Researcher: The target is the ATP-dependent Clp protease adapter protein ClpS from a Myxococcales bacterium: MSTDDEHKRETDGDVLVRQKTQRPRKWRILMHNDDFTTMDFVINVLERFFRKSRAEATQLMLEVHQKGIAEVAQLTRDLAETKIAEVEAYCKLHRQPLQLSAEPL

The starting binder is a nanobody, numbered sequentially along its chain: EVQLVESGGGLVQPGGSLRLSCAASGSISSFYAMAWYRQAPGKGRELVAGIRRDGSTVYADSVKGRFTISRDNAKNTLYLQMNSLRPEDTAVYYCAFRLESSPFGSPFSYWGQGTLVTVSS

Co-folded model of the target and the binder:
């Protein structure tokens, strides 16, 4: 006695697909305000590493200043860690104290 | 206008200590931020340490745990205590004052003439 052939087929297919396609967790990258990194350097970081236009980078830099902290990107954990390491190396090369962090969504 | 004069630089052996002073010609209590910068020959100027009006501080990673910024508002003087000095700390050290808050580190308005610190064996 079969009462749910349509339900069984749809449910089985959906379950298998969902198990194999779980979304990776995203992490937000945060930029922290300071009073010593130059404005031009902050804008350049946002343009170079986070693909912001000059206008978007300027607005985001002002948001970081006004709020003390702001999100600049969302990436998977591995990509966020890599991006932060690249930006930190760039900051050290240019002797700027700019700080980034990441947190899970 | 405020004039800034650095002092306390000199020749020191690795591992030694120096204390830099930055005397201001007027009151320092009204400035939003004060900082020490350094410039090694052939290199750009870099932040060493900063102190805000509220007393909070920032340090370059290369000097954390070795250098301490401080100020004396009564003497209108900014200080940098430098311990465990290394040859890579060799540079001209400048103090800088910024009167008002602005987005991030807008250009400092007042700069000293610099004091040379040489760390060599």
């Amino acid at each position: 006695m079969s009462t749910d052939d349509e339900h069984k087929r749809e449910t089985d297919g959906d379950v298998l697909v969902r198990q194999k396609t779980q979304r990776p967790r995203k992490w937000r990258i945060l930029m922290h305000n300071d009073d010593f990194t130059t404005m031009d350097f902050v804008i350049n970081v946002l343009e170079r590493f986070f693909r912001k236009s000059r206008a978007e980078a300027t607005q985001l830099m002002l948001e970081v200043h006004q709020k003390g902290i702001a999100e600049v990107a969302q990436l998977t954990r591995d990509l966020a860690e890599t991006k932060i390491a690249e930006v930190e190396a760039y900051c050290k090369l240019h002797r700027q104290p700019l700080q980034l962090s990441a947190e899970p969504l | 206008e405020v004039q800034l004069v650095e002092s306390g630089g000199g020749l020191v052996q690795p591992g030694g200590s120096l204390r830099l002073s930055c005397a201001a010609s007027g009151s320092i209590s009204s400035f939003y931020a004060m900082a020490w910068y350094r410039q090694a020959p052939g290199k750009g100027r870099e932040l060493v340490a900063g102190i805000r009006r509220d007393g909070s501080t920032v340090y370059a990673d290369s000097v954390k745990g070795r250098f301490t910024i401080s100020r004396d508002n009564a003497k209108n003087t900014l200080y940098l205590q430098m311990n465990s000095l290394r040859p890579e700390d060799t540079a001209v050290y400048y103090c800088a004052f910024r009167l008002e808050s602005s987005p991030f580190g807008s250009p400092f308005s007042y700069w000293g003439q610099g004091t040379l610190v040489t760390v060599s064996s």

Modeller: Every structure and every effect on binding here is a computed prediction, not a measurement.

Researcher: True or false: Gly50→Ser, in the binder's CDR2, weakens predicted binding.

Modeller: True, it is predicted to bind more weakly. Serine adds a small polar side chain where there was none, but neither design settles into a reliable position on the target, so contacts can't explain the loss. The starting design remains the running best.

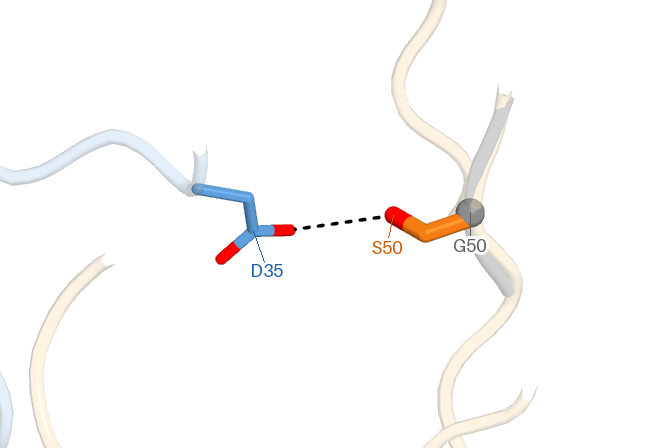
Gly50→Ser near target Asp35, with the old binder laid onto the new pose, the old residue in gray, the new in orange and target residues in blue. In every panel, a dashed line is a polar contact in that particular model; the discussion ignores those that don't recur across predictions.

Researcher: Can you tell me whether Ser56→Asn, also in CDR2, improves or worsens binding?

Modeller: Neither; the prediction looks neutral. One small polar residue replaces another, and the binder's placement stays uncertain. Ser56 is kept.

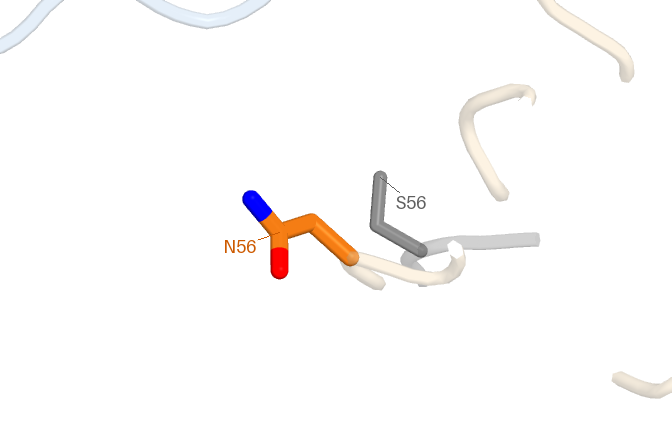
Ser56→Asn, with no target residue close enough to be drawn.

Researcher: What's the binding verdict on Ser102→Asp together with Pro103→Asp, in CDR3?

Modeller: Unfavorable: weaker predicted binding. The pair adds two negative charges and removes a proline's restraint on the loop. There is still no trustworthy pose to interpret, and I can't apportion blame between the mutations. Both are dropped.

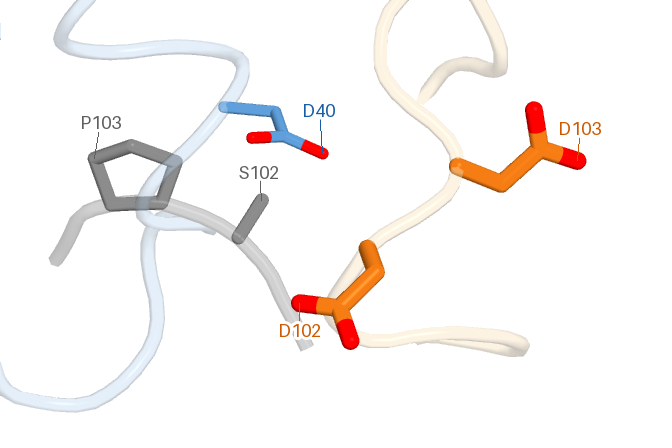
Ser102→Asp and Pro103→Asp near target Asp40, with the old binder laid onto the new pose.

Researcher: True or false: Ala35→Phe, at the end of CDR1, makes the nanobody a weaker binder.

Modeller: True, according to the prediction. A large aromatic ring may be hard to accommodate in place of a methyl group, though that is a guess while the docking remains unresolved. Ala35 stays.

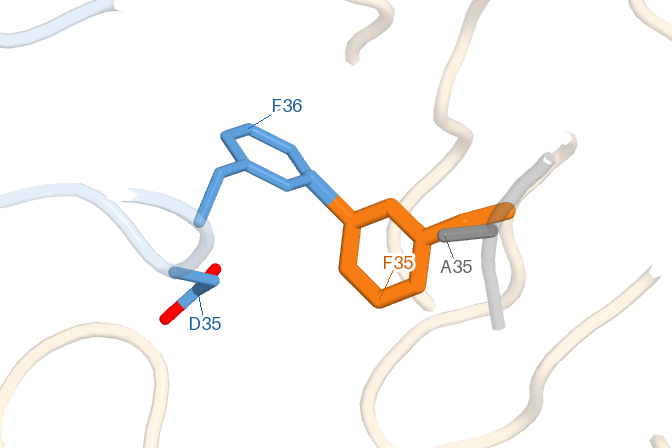
Ala35→Phe, with target Asp35 and Phe36.

Researcher: Does Ser102→His, on its own in CDR3, improve or worsen binding?

Modeller: Neither; computed binding barely shifts. Histidine offers a ring and new hydrogen-bonding options, yet the binder still finds no definite seat. The starting design is still the running best.

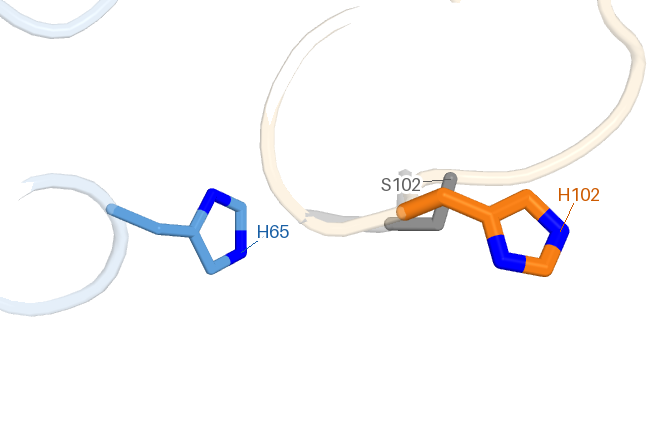
Ser102→His, with target His65.

Researcher: What's the verdict on Phe104→Trp, in CDR3?

Modeller: Favorable: stronger predicted binding, and the complex now has a well-defined pose. Trp104 nestles among the target's Met31 and His32 on a strand, Asn33, Asp34, Thr37 and Leu98 in loops, and helical Met39, Val42, Met61 and Val64. It also hydrogen-bonds to the backbone of target Met61.

This pocket mixes greasy walls with polar groups. Tryptophan plausibly suits it because its ring system is larger than phenylalanine's and carries an NH donor, which phenylalanine lacks. This variant becomes the running best.

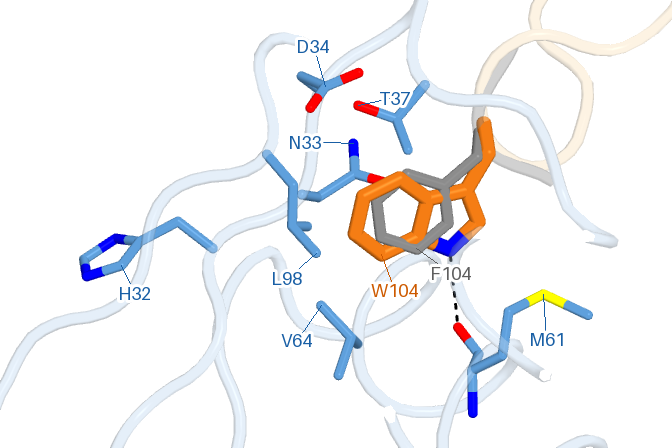
Phe104→Trp, with target His32, Asn33, Asp34, Thr37, Met61, Val64 and Leu98.

Researcher: True or false: Arg52→Leu in CDR2, combined with Arg98→His in CDR3, weakens binding.

Modeller: True, predicted binding is far weaker. In the running best, Arg52 lies against target Asp35 and Phe36 and forms a salt bridge with Asp35, while Arg98 hydrogen-bonds to that aspartate's backbone. With both replaced, the defined pose disappears. Leucine can't pair with a charge, and histidine is shorter and mostly neutral, so the grip on this acidic loop is probably lost. Either mutation or both could be responsible, and both arginines stay.

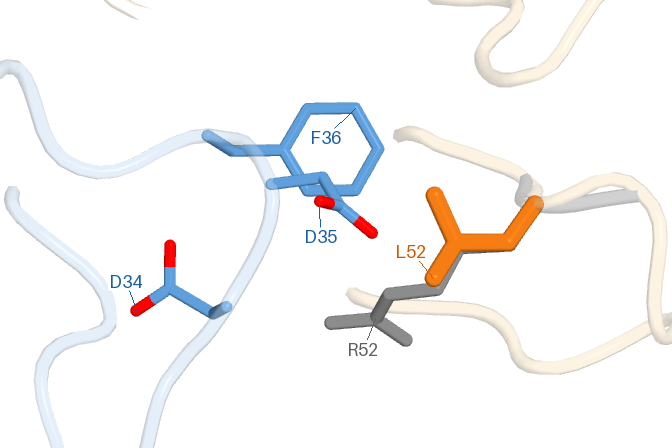
Arg52→Leu near target Asp34, Asp35 and Phe36, with the variant laid onto the earlier design's pose.

Researcher: Can you tell me whether Pro103→Val, in CDR3, helps or hurts?

Modeller: It improves predicted binding. Pro103 rests against Met39, Leu62 and His65 on the target's helices. Valine keeps Met39 and His65 but gives up Leu62, and elsewhere binder Asp61 gains a salt bridge with target Lys92. The local contacts alone don't explain the gain. Perhaps valine preserves a nonpolar surface while letting the backbone beside Trp104 adjust. Val103 joins Trp104 in the running best.

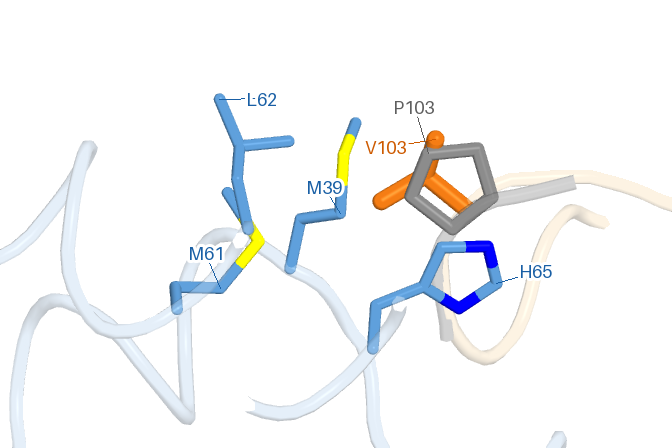
Pro103→Val, with target Met39, Met61, Leu62 and His65.

Researcher: What's the binding verdict on Trp104→Ile?

Modeller: Strongly unfavorable: much weaker predicted binding. Tryptophan fills the pocket around target Met31, Val42, Met61, Val64 and Leu98 and hydrogen-bonds to the Met61 backbone. With isoleucine, the binder can no longer be placed reliably. It is smaller and has no side-chain donor, which suggests that being hydrophobic isn't enough here. Trp104 stays.

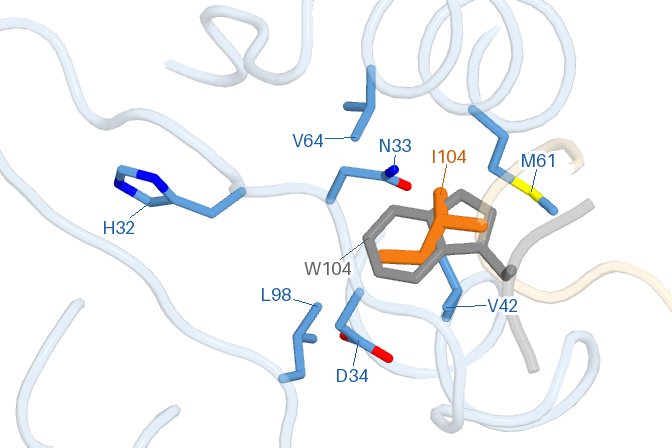
Trp104→Ile, with target His32, Asn33, Asp34, Val42, Met61, Val64 and Leu98.

Researcher: True or false: Val58→Pro, on the flank of CDR2, weakens binding.

Modeller: True, and the predicted loss is large. Val58 leans against target Phe36 and Pro97, a nonpolar patch formed by two loops. With proline, the pose becomes uncertain. Proline is also nonpolar, but it lacks a backbone NH and fits poorly in strands, so it may distort this stretch of the binder. Val58 is retained.

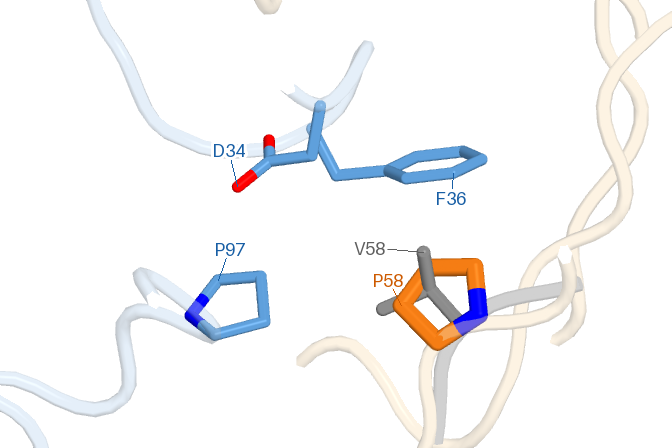
Val58→Pro, with target Asp34, Phe36 and Pro97.

Researcher: Does Ser102→Arg, in CDR3, improve or worsen binding?

Modeller: It worsens it in the prediction. Serine only grazes target Asp35 and His65, and arginine does no more, forming no salt bridge despite the nearby acid. Meanwhile, the bridge from binder Asp61 to target Lys92 is lost. That may contribute, but the contacts at position 102 itself offer no explanation. The running best is unchanged.

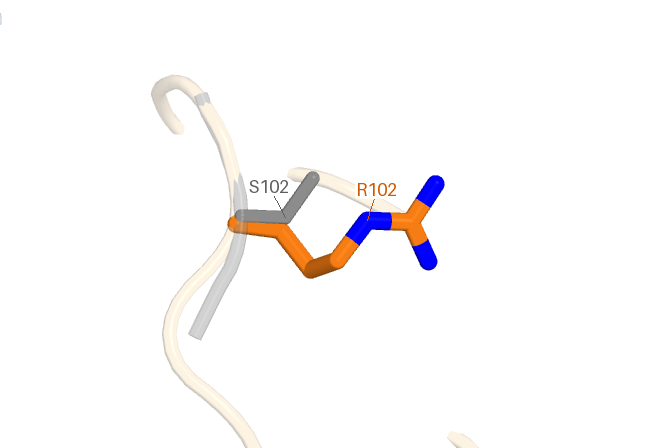
Ser102→Arg, with no target residue close enough to be drawn.

Researcher: What's the verdict on Gly50→Arg, in CDR2?

Modeller: Unfavorable: far weaker predicted binding. Gly50 just brushes target Phe36, and with arginine there the binder loses its clear placement. Serine also fared worse in the starting design, so I infer that this position has little room for a side chain. Glycine may leave the space that Phe36 needs, and it stays.

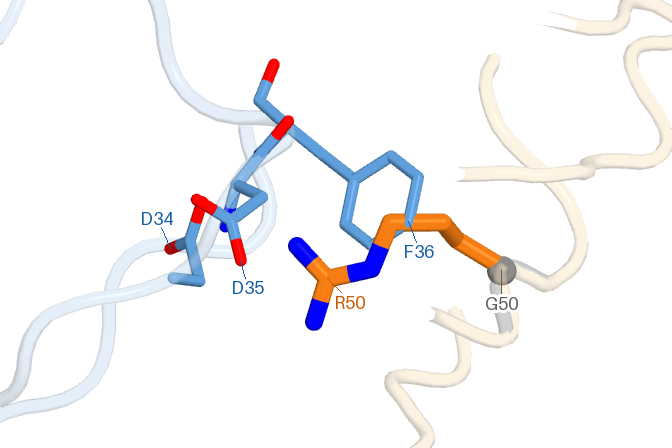
Gly50→Arg near target Asp34, Asp35 and Phe36, with the variant laid onto the earlier design's pose.

Researcher: True or false: Trp104→His makes the nanobody a weaker binder.

Modeller: True, it is predicted to be much weaker. Tryptophan's broad pocket contacts and its bond to the target's Met61 backbone give way to an unresolved pose. Histidine is aromatic and can donate a hydrogen bond, but it is smaller and more polar. Taken with phenylalanine and isoleucine, this suggests that the pocket favors tryptophan's combination of size, nonpolar surface and donor. Trp104 is kept.

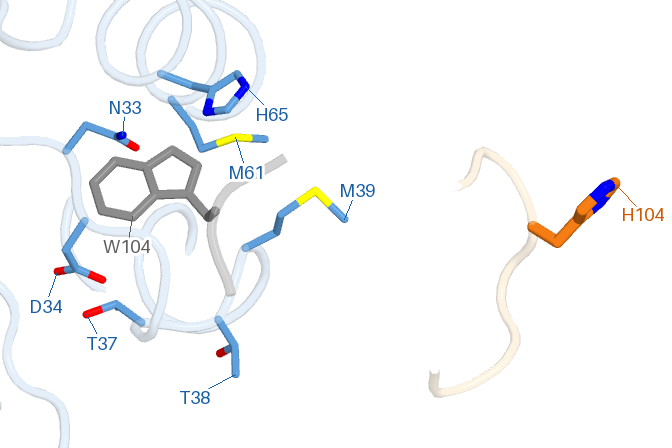
Trp104→His near target Asn33, Asp34, Thr37, Thr38, Met39, Met61 and His65, with the variant laid onto the earlier design's pose.

Researcher: Can you tell me whether Ala33→Val in CDR1, together with Ser109→Asp in CDR3, improves or worsens binding?

Modeller: It improves predicted binding greatly. Position 33 contacts target Phe36 both before and after, and valine may cover the ring more snugly. Position 109 has no lasting contact with the target as either residue.

Elsewhere, Trp104 picks up target His32, while binder Ala35 loses touch with Phe36 and binder Glu46 loses its salt bridge to target Arg95. Arg52 no longer presses against target Asp35, though their salt bridge survives. These shifts don't readily explain so large a gain, and neither mutation can be credited alone. Both enter the running best.

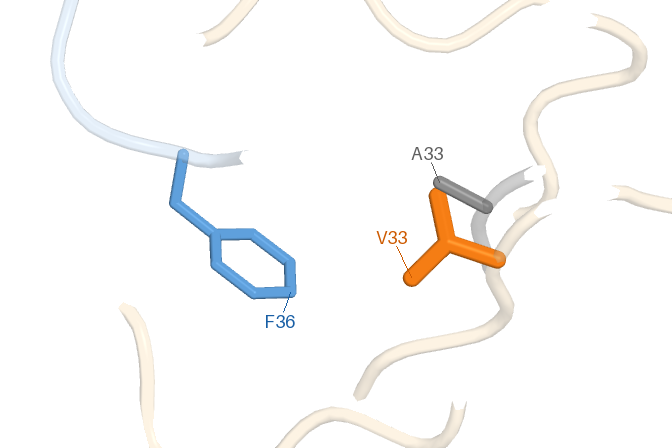
Ala33→Val, with target Phe36.

Researcher: What's the binding verdict on Tyr32→Asn, in CDR1?

Modeller: Very unfavorable: much weaker predicted binding. Tyr32 lies against target Asp35 and hydrogen-bonds to it, whereas asparagine keeps no consistent contact, probably because it is too short. Binder Val33 now touches Asp35 and Glu46 regains its bridge with target Arg95, but these evidently don't compensate. Binder Lys43 also comes close to Arg95, bringing like charges together. Tyr32 stays.

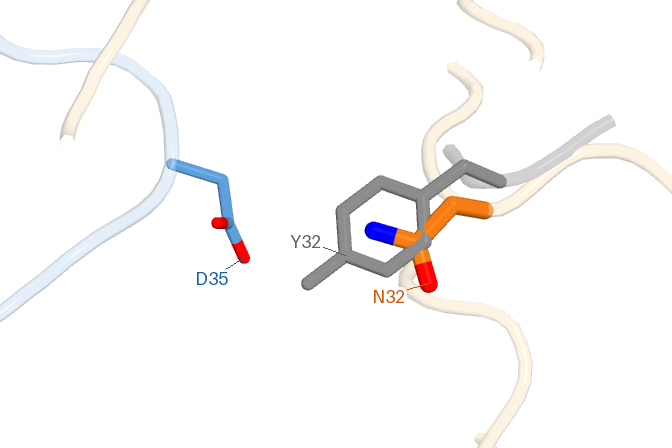
Tyr32→Asn, with target Asp35.

Researcher: True or false: Ser106→Tyr, in CDR3, weakens binding.

Modeller: True, computed binding is weaker. Serine makes a glancing contact with target Asp35, and the larger tyrosine finds no steady partner on the target. Binder Lys43 again approaches target Arg95. That repulsion or a disturbed loop might contribute, but the cause is unclear. Ser106 stays.

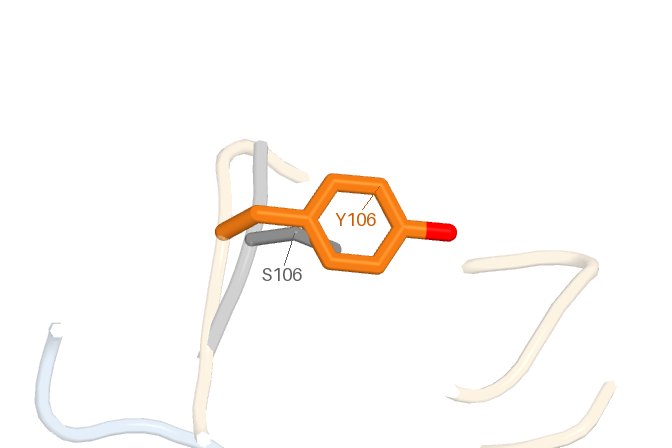
Ser106→Tyr, with no target residue close enough to be drawn.

Researcher: Which design comes out best overall?

Modeller: The one carrying Ala33→Val, Pro103→Val, Phe104→Trp and Ser109→Asp. It has a confidently modelled interface and is predicted to bind far better than the start.

Its sequence is: EVQLVESGGGLVQPGGSLRLSCAASGSISSFYVMAWYRQAPGKGRELVAGIRRDGSTVYADSVKGRFTISRDNAKNTLYLQMNSLRPEDTAVYYCAFRLESSVWGSPFDYWGQGTLVTVSS

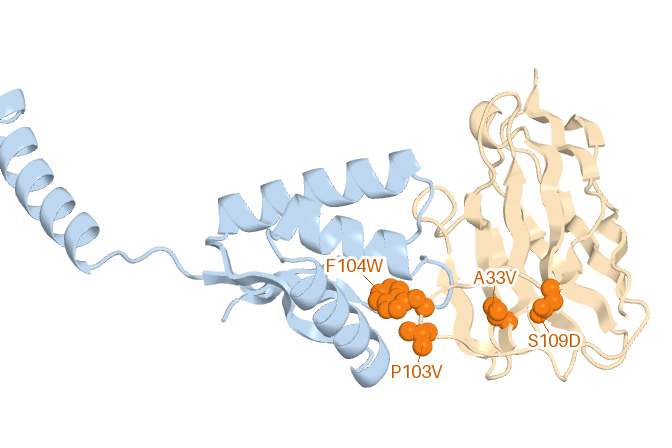
The whole final complex, with the target in pale blue, the binder in pale orange and side chains that differ from the start as orange spheres.

Researcher: What does this target want from a binder?

Modeller: The predictions favor tryptophan at binder position 104, filling the pocket and hydrogen-bonding to the target's Met61 backbone. Beside it, Val103 covers target Met39 and His65, and Gly105 makes a backbone-to-backbone hydrogen bond with target Thr37.

Target Asp35 suits long polar partners: the binder's Tyr32 for a hydrogen bond, Arg52 for a salt bridge and Arg98 for its backbone. Target Phe36 suits a nonpolar surround, supplied by Val33, Val58, Phe108 and framework Leu47, with Gly50 apparently leaving room. Leu47 also meets target Pro97, and framework Glu46 rests against target Arg95. Asp109 is worth keeping alongside Val33, since their effects are not separated.

The predictions disfavor smaller residues at 104, a side chain at 50, proline at 58, shortening Tyr32 to asparagine, and replacing both Arg52 and Arg98. Arginine at 102 and tyrosine at 106 also fare worse, as do phenylalanine at 35 and paired aspartates at 102 and 103, though those last two variants are judged only against the starting design.